The starting design is an 83-residue minibinder directed at mammalian isoamyl acetate-hydrolyzing esterase 1 homolog, whose sequence here may cover only part of the protein.

Target: MALPEALACGRSVHWPRVVLFGDSITQFSFQKGGWGASLADSLVRKCDVLNRGFSGYNTRWAKIILPRLIRMGSSLDSPVAVTIFFGANDSALKAENPKQHIPLAEYVSNLKSMVRYLRSVGIPQDRVILITPPPLCESAWEEECLIQGKNHTLHQTW

Starting design: SRSFGLAVQAAAGRPPASVMTSDDDDDDDDITLEPRPVSNLRERDGRATFDVPDPDGRRRRTHDGIALPVPGFTLLIIERPFS

The predicted pose of the binder on its target:
Amino acid sequence: MALPEALACGRSVHWPRVVLFGDSITQFSFQKGGWGASLADSLVRKCDVLNRGFSGYNTRWAKIILPRLIRMGSSLDSPVAVTIFFGANDSALKAENPKQHIPLAEYVSNLKSMVRYLRSVGIPQDRVILITPPPLCESAWEEECLIQGKNHTLHQTW
Amino acid sequence: SRSFGLAVQAAAGRPPASVMTSDDDDDDDDITLEPRPVSNLRERDGRATFDVPDPDGRRRRTHDGIALPVPGFTLLIIERPFS
Repeated sequence: MALPEALACGRSVHWPRVVLFGDSITQFSFQKGGWGASLADSLVRKCDVLNRGFSGYNTRWAKIILPRLIRMGSSLDSPVAVTIFFGANDSALKAENPKQHIPLAEYVSNLKSMVRYLRSVGIPQDRVILITPPPLCESAWEEECLIQGKNHTLHQTW
Repeated sequence: SRSFGLAVQAAAGRPPASVMTSDDDDDDDDITLEPRPVSNLRERDGRATFDVPDPDGRRRRTHDGIALPVPGFTLLIIERPFS
């Protein structure tokens, strides 16, 4: 047995990791036809895609849980990309869902805090992909809140 | 400039989502969230090509990436080589 073959037989293979951090849109994205499943398929033999979706979370809760999901300097290596996909619950209409609703200024601040945290644990900003469904302006934020309220009402009546 | 990915709301009639990317390696407290509009989008079989302006706005760079069907819009992710 040649020495290089013996060494190759003892090695494990690890792909770089992509972490999908988000709410229910992320949690359930590995279902058939879901965007996370499509991403994992596109990255087969290039990256492992890890689902870190938390149904019902807004950015206030996301900021609290993020340090428990991603820590400094593990032997598992830092992810090569992290998506942060929140906004559907943050933009919930305040009168109907006061516990989920987050004012736009706090939403932006929470996103910035999470990006700063990831930087502090060795994940630079150019490896962070923010997915923000509503535009980051007050008029569009109010419009998104109304859309979310209408959608919740329609789904609940059916 | 360099970006890892770009989320764009290219779905029917909704405004595009803003995606923040930065290659700034300063430990700066001031993170700016600015939209980077996509143009010349062509999609086929889960792949896409599209143009994104550089952060300074002087040039547009064509990217190849992955097109993902998210509820309400198409998410575009720029695929970068991994070392």

Binder residues Leu68, Val70, Phe73, Leu75 and Ile77 lie along a largely hydrophobic target surface that includes Trp35, Leu39, Phe85 and Ile131. Binder Ile31 and Leu33 rest against the target helix bearing Lys112. None of these binders has been made or assayed; all structures and binding effects are computed.

## Step 1

The predicted effect of Ser18Leu/Asp28Glu/Pro81Tyr is an increase in binding. The binder repositions: Tyr81 reaches target Asp126 and Ile129, which proline did not, and binder Phe82 settles against target Val18 and Leu43. Glu28 forms a backbone hydrogen bond to target Arg119, while Leu18 has no lasting contact. The added aromatic packing plausibly helps, and this becomes the current lead.

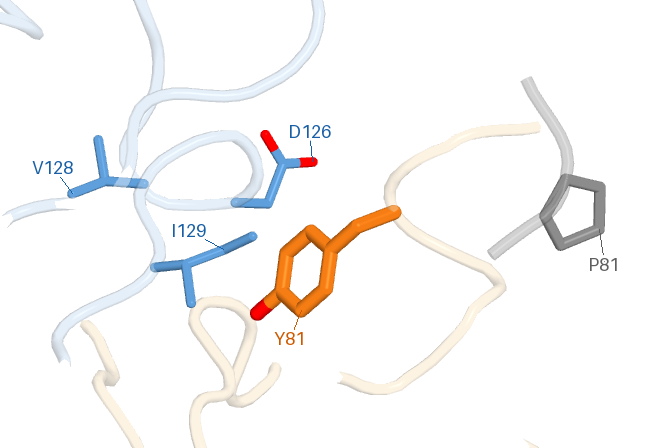
Pro81Tyr near target Asp126 and Ile129, with the earlier binder superimposed on the new pose (old side chain gray, new orange, target blue). In every panel, a dashed line is a polar contact in that particular model; the text counts only contacts that most of the models share.

## Step 2

Leu6Ala/Ile77Ala/Phe82Gln is expected to weaken the complex greatly. No reliable pose emerges. Leu6 and Ile77 only grazed the target, whereas Phe82 lay against its Val18, Leu39, Leu43 and Ala81. Polar glutamine probably suits that patch poorly, although the alanines could also undermine the binder's strands. The changes are dropped.

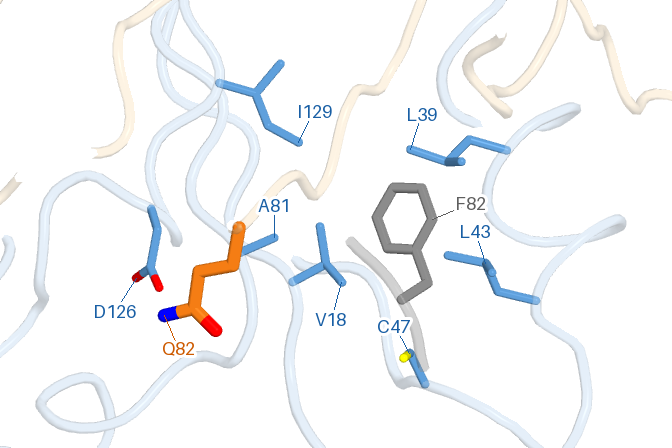
Phe82Gln superimposed on the earlier pose, near target Val18, Leu39, Leu43 and Ala81.

## Step 3

In this model, Phe4Arg/Ala7Val/Leu68Ile appears to leave the binder worse at binding. Ile68 keeps target Trp35 and Leu39 but loses Ser38, perhaps because its branching alters the fit. Arg4 only brushes target Asp126, where phenylalanine packed, and residue 7 trades target Ile131 for Ile129. The current lead stands.

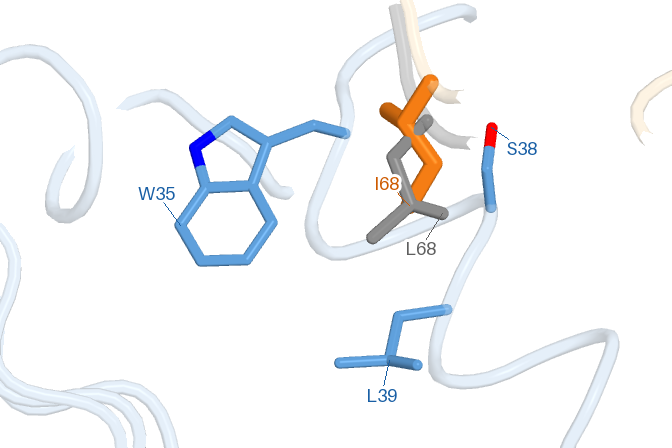
Leu68Ile beside target Trp35, Ser38 and Leu39.

## Step 4

For Arg14Ala/Pro16Tyr/Glu28Asp, predicted binding rises. Tyr16 hydrogen-bonds to target Thr132, something the proline side chain cannot do, and the restored Asp28 forms a salt bridge with target Arg119. Binder Leu18 and Met20 gain hydrophobic contacts. Together these seem to outweigh the loss of Arg14's contact with target Pro134, and the changes are kept.

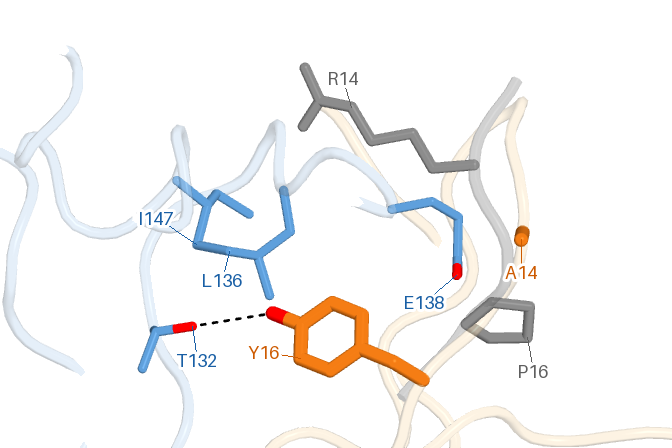
Arg14Ala and Pro16Tyr near target Thr132 and Glu138, with the earlier binder superimposed on the new pose.

## Step 5

Pro35His/Leu68Arg/Val70Met is expected to weaken the complex. His35 gains contacts at target Pro135 and Leu136, and Met70 keeps valine's partners. Arg68, however, loses target Trp35 and Leu39, suggesting that a charged side chain cannot replace leucine on this nonpolar surface. Binder Asp28 also loses its salt bridge. The variant is set aside.

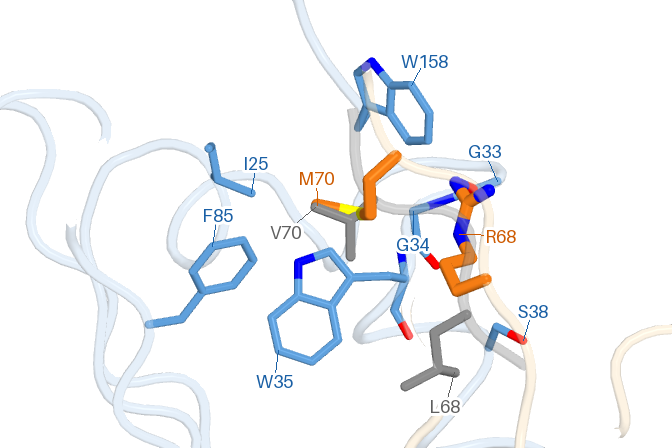
Leu68Arg and Val70Met near target Trp35, Ser38 and Phe85.

## Step 6

In the model, Gly5Ala/Pro35Leu appears to make a better binder. Leu35, in a strand, packs against target Glu138 and Trp141, where proline made no lasting contact. Ala5 is as marginal to the interface as glycine was, so leucine covering the tryptophan is the likelier source of the gain. Both changes carry forward.

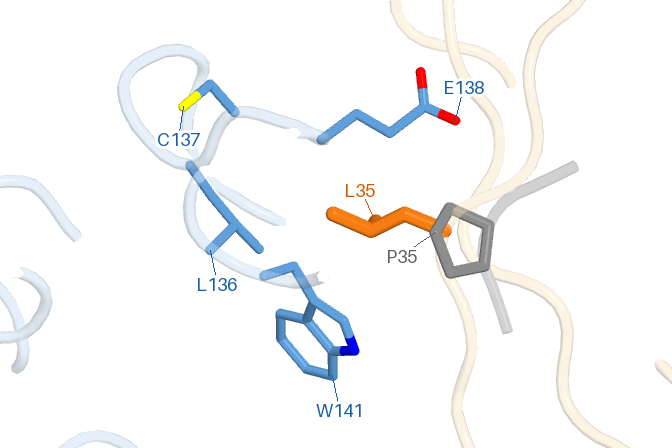
Pro35Leu beside target Glu138 and Trp141.

## Step 7

The computed effect of Gln9Val/Leu75Tyr is a decrease in binding. Val9 reaches target Pro134 but cannot keep glutamine's hydrogen bonds to Thr132. Tyr75 loses leucine's hold on target Trp35 and Ile131, possibly because the ring is too bulky, and the pose shifts. Neither change is kept.

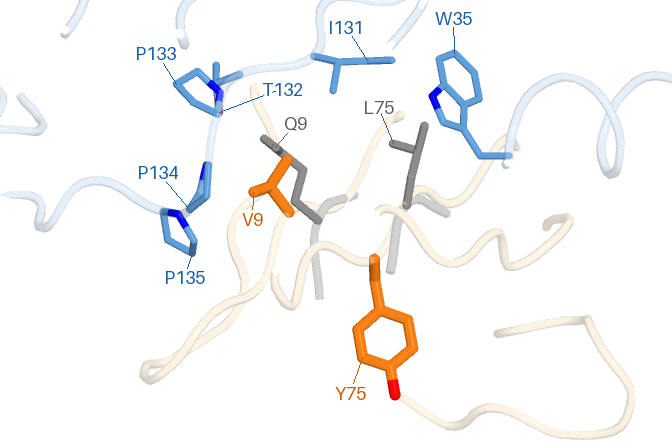
Gln9Val and Leu75Tyr near target Trp35, Ile131, Thr132 and Pro134.

## Step 8

Ala5Phe/Met20Lys/Leu75Phe is expected to weaken the complex substantially. Lys20 retains methionine's contacts and adds hydrogen bonds to the target backbone, though partly burying its charge may be costly. Phe5 remains peripheral. Phe75, like tyrosine, loses target Trp35 and Ile131 as the binder shifts, pointing to ring shape rather than the hydroxyl as the difficulty. The current lead is retained.

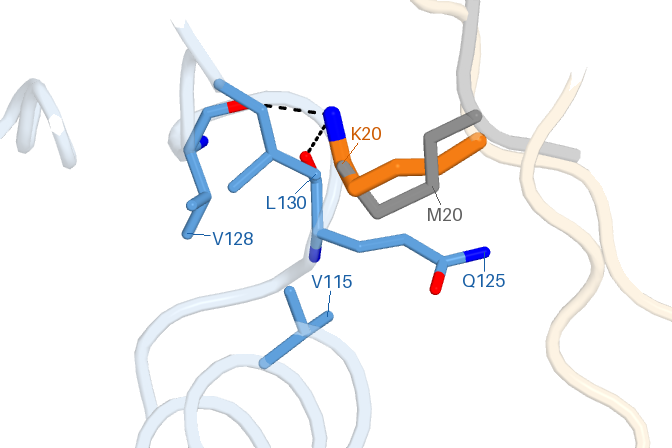
Met20Lys among target Val115, Gln125, Val128 and Leu130.

## Step 9

In this model, Asp29Glu/Ile31Thr/Tyr81His appears to leave the binder far worse at binding. Thr31 still touches target Lys112 but loses the backbone hydrogen bond to it, along with Val115 and Gln125. His81 gives up tyrosine's packing, Glu29 has no stable partner, and the pose moves. Smaller, more polar residues at 31 and 81 probably cover too little surface. The changes are discarded.

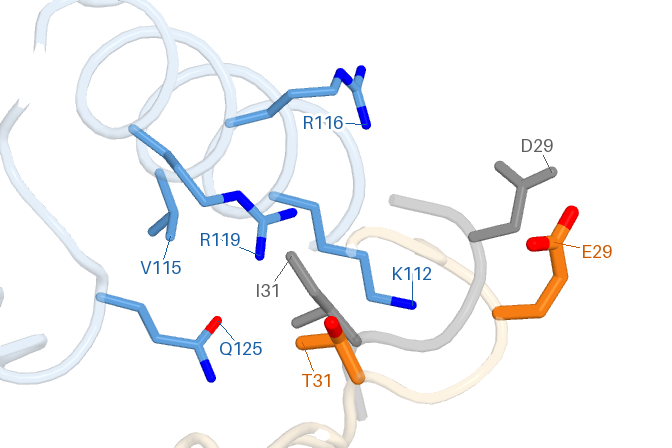
Ile31Thr and Asp29Glu near target Lys112, Val115, Arg116 and Gln125.

## Step 10

Predicted binding falls with Ile31Ala/Leu33Phe. Ala31 keeps the backbone hydrogen bond to target Lys112 but none of isoleucine's packing. Phe33 exchanges target Lys112 for Val108, and binder Leu35 leaves target Trp141. The larger ring apparently does not compensate for the shortened side chain, and the current lead stays.

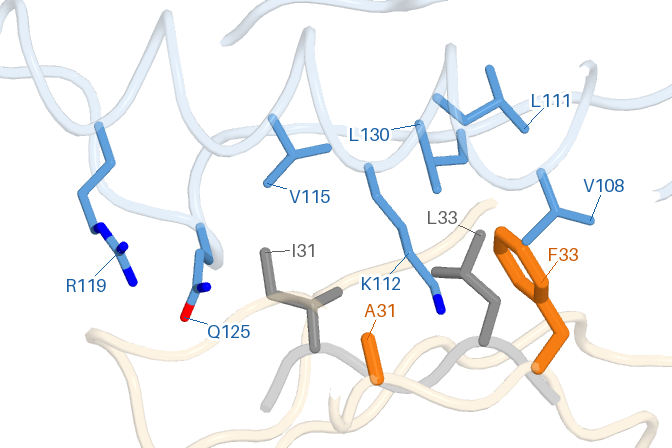
Leu33Phe and Ile31Ala near target Val108, Leu111, Lys112 and Val115.

## Step 11

Met20Ile/Asp29Ser/Glu79Pro is expected to loosen the complex. Ile20 adds target Val128, Ser29 gains a backbone hydrogen bond to target Arg119, and Pro79 gives up only a glancing contact. Losses appear elsewhere, at binder Ile31, Tyr81 and Phe82, so the contacts at the changed positions do not explain the result. The variant is not adopted.

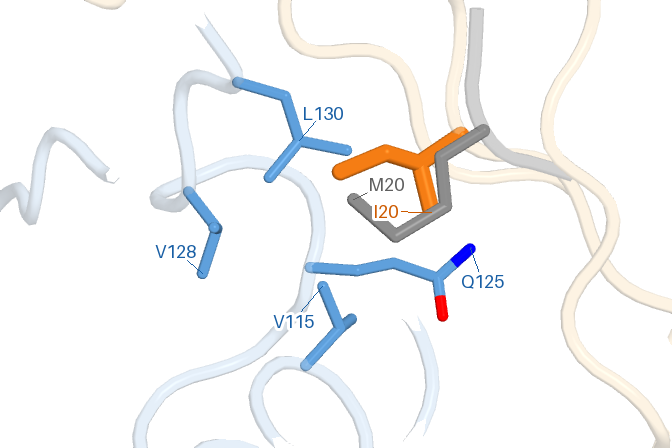
Met20Ile among target Val115, Gln125, Val128 and Leu130.

## Step 12

In the model, Ala5Gly/Leu18Ile/Ile77Asp appears to make a much poorer binder. Its placement on the target is uncertain. Leu18 had packed on target Leu130, while Ala5 and Ile77 were at the margins. Glycine at 5 was tolerated earlier, so suspicion falls on the altered branching at 18 or the charge in the strand at 77. Nothing carries forward.

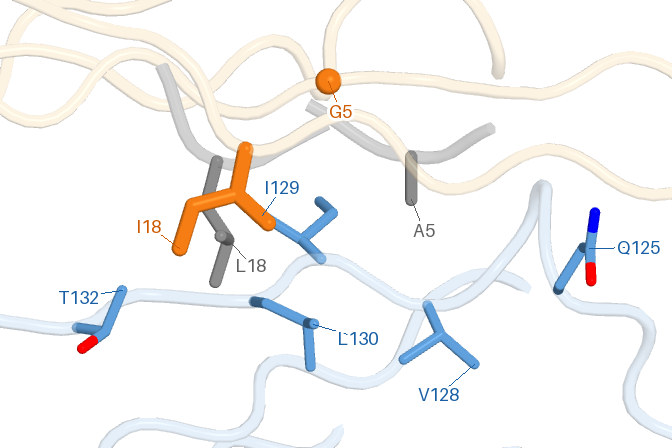
Leu18Ile and Ala5Gly near target Val128, Ile129 and Leu130.

## Step 13

The predicted effect of Ile31Leu/Leu75Ile/Phe82Glu is a large decrease in binding. Leu31 loses only target Gln125, and Ile75 keeps leucine's partners while adding target Phe85. Glu82 leaves the hydrophobic patch around target Leu39 and Leu43, and the binder shifts. A carboxylate facing nonpolar residues is the most plausible cause. The current lead is unchanged.

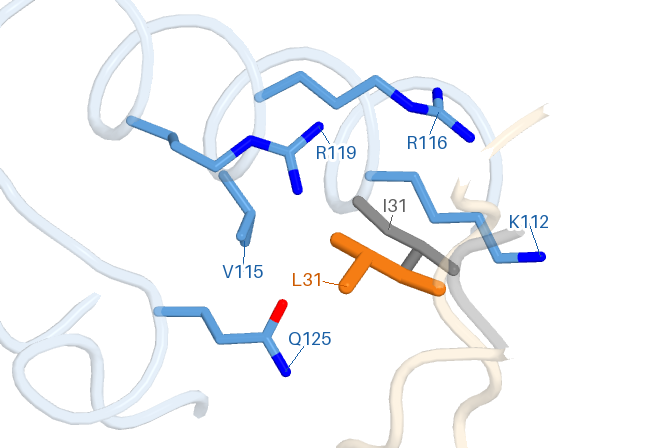
Ile31Leu near target Lys112, Val115 and Gln125.

## Step 14

Ala5His/Gly72Asn/Phe73Ser is expected to weaken the complex. His5 gains target Arg127 and Ile129, and Asn72 reaches target Pro134, but Ser73 loses the ring's contacts with Phe85 and Pro134. New salt bridges from binder Asp29 and Asp30 in the shifted pose apparently cannot offset the lost packing. The changes are dropped.

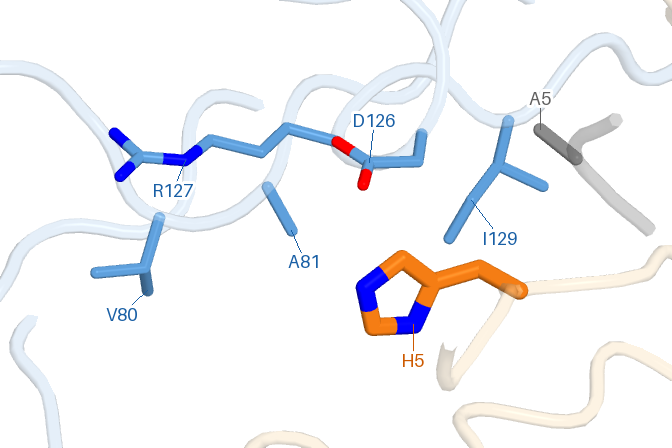
Ala5His near target Arg127 and Ile129, with the earlier binder superimposed on the new pose.

## Step 15

In this model, Leu35Tyr/Val70Phe/Pro71Trp appears to leave the binder worse at binding. Tyr35 hydrogen-bonds to target Thr132 but abandons Glu138 and Trp141. Phe70 adds target Ile25, yet neighboring binder Leu68 loses target Trp35, and Trp71 finds no partner. The larger rings may displace useful packing. The current lead remains.

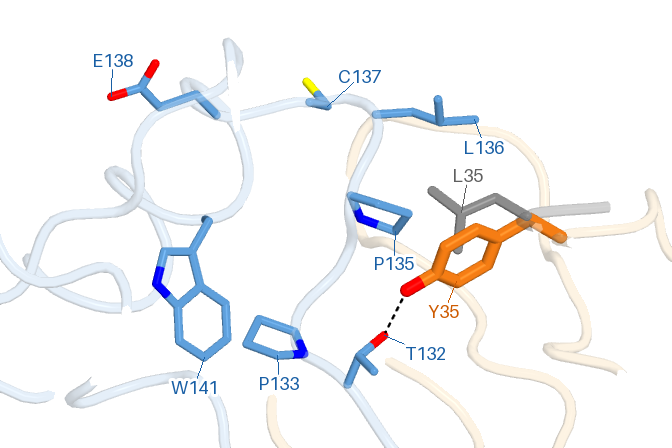
Leu35Tyr near target Thr132, Pro135, Glu138 and Trp141.

## Step 16

For Ala14Arg/Pro69Arg/Ile78Pro, computed binding increases. Positions 14 and 78 have no lasting target contact before or after, and Arg69 only grazes target Trp35, where proline packed. Binder Met20 and Phe73 gain contacts while others are lost, leaving no clear explanation, although removing a proline may help the strand at 69. This becomes the current lead.

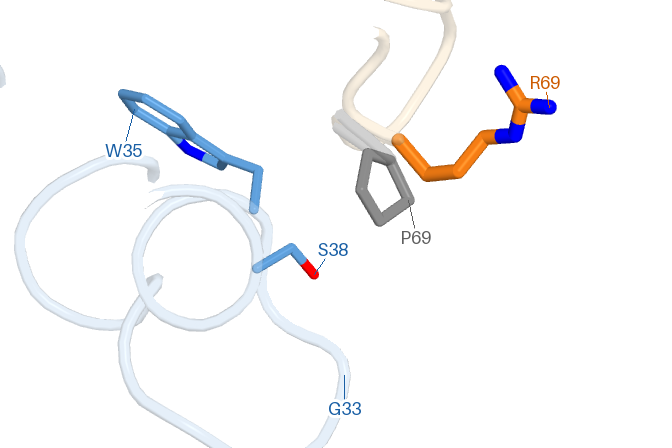
Pro69Arg near target Gly33, Trp35 and Ser38.

## Step 17

Asp27Ile/Ile66Asn/Arg69Tyr is expected to weaken the complex markedly. Ile27 cannot keep aspartate's salt bridge to target Arg119, Asn66 slips from packing on target Ser42 to grazing it, and Tyr69 remains marginal. Binder Met20 and Val70 also lose contacts. Lost charge pairing and thinner packing probably both contribute, and the changes are not kept.

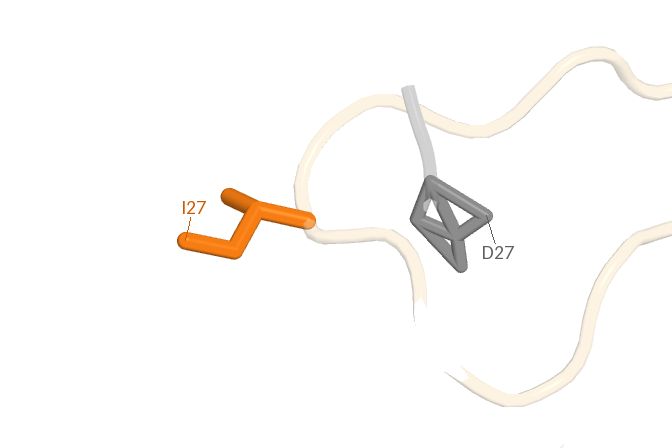
Asp27Ile, with the earlier binder superimposed on the new pose and no target residue near enough to be drawn.

## The resulting design

The best design overall comes from step 16. It is predicted to bind far better than the start, with a confidently modelled interface, and its net changes are Gly5Ala/Pro16Tyr/Ser18Leu/Pro35Leu/Pro69Arg/Ile78Pro/Pro81Tyr.

Final design: SRSFALAVQAAAGRPYALVMTSDDDDDDDDITLELRPVSNLRERDGRATFDVPDPDGRRRRTHDGIALRVPGFTLLIPERYFS

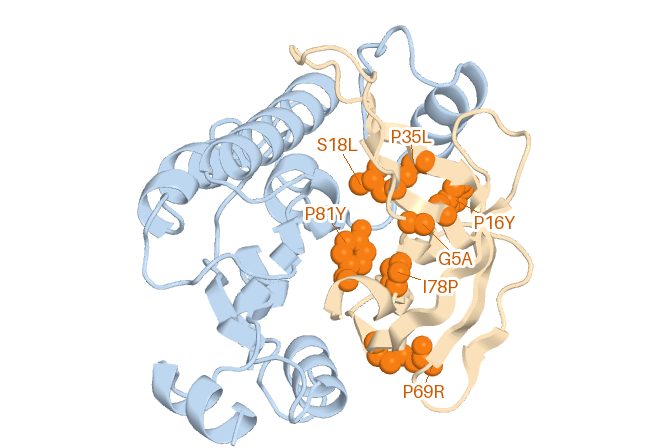
The whole final complex, with the target pale blue, the binder pale orange and side chains that differ from the start as orange spheres.

The predictions favor broad hydrophobic coverage with closely fitted side chains. Binder Leu68, Val70, Phe73 and Leu75 cover the target surface around Trp35, Phe85 and Ile131, flanked by Ile66. Phe82 occupies the patch at target Val18, Leu39 and Leu43, with Tyr81 on Arg127 and Ile129. Binder Leu18, Met20, Ile31 and Leu33 together cover target Lys112, Val115 and Leu130, and Leu35 rests on target Trp141. Polar groups complete the interface: binder Asp27 and Asp29 pair with target Arg119 and Arg116, and Tyr16 hydrogen-bonds to target Glu138.

The predictions disfavor polar or charged residues at binder positions 66, 68, 73 and 82, aromatic rings at 75, smaller side chains at 31, and loss of the acid at 27. Ile77 appears worth keeping despite little target contact. Because every step combines changes, these preferences are inferences, but they suggest preserving established packing before adding hydrogen bonds or bulk.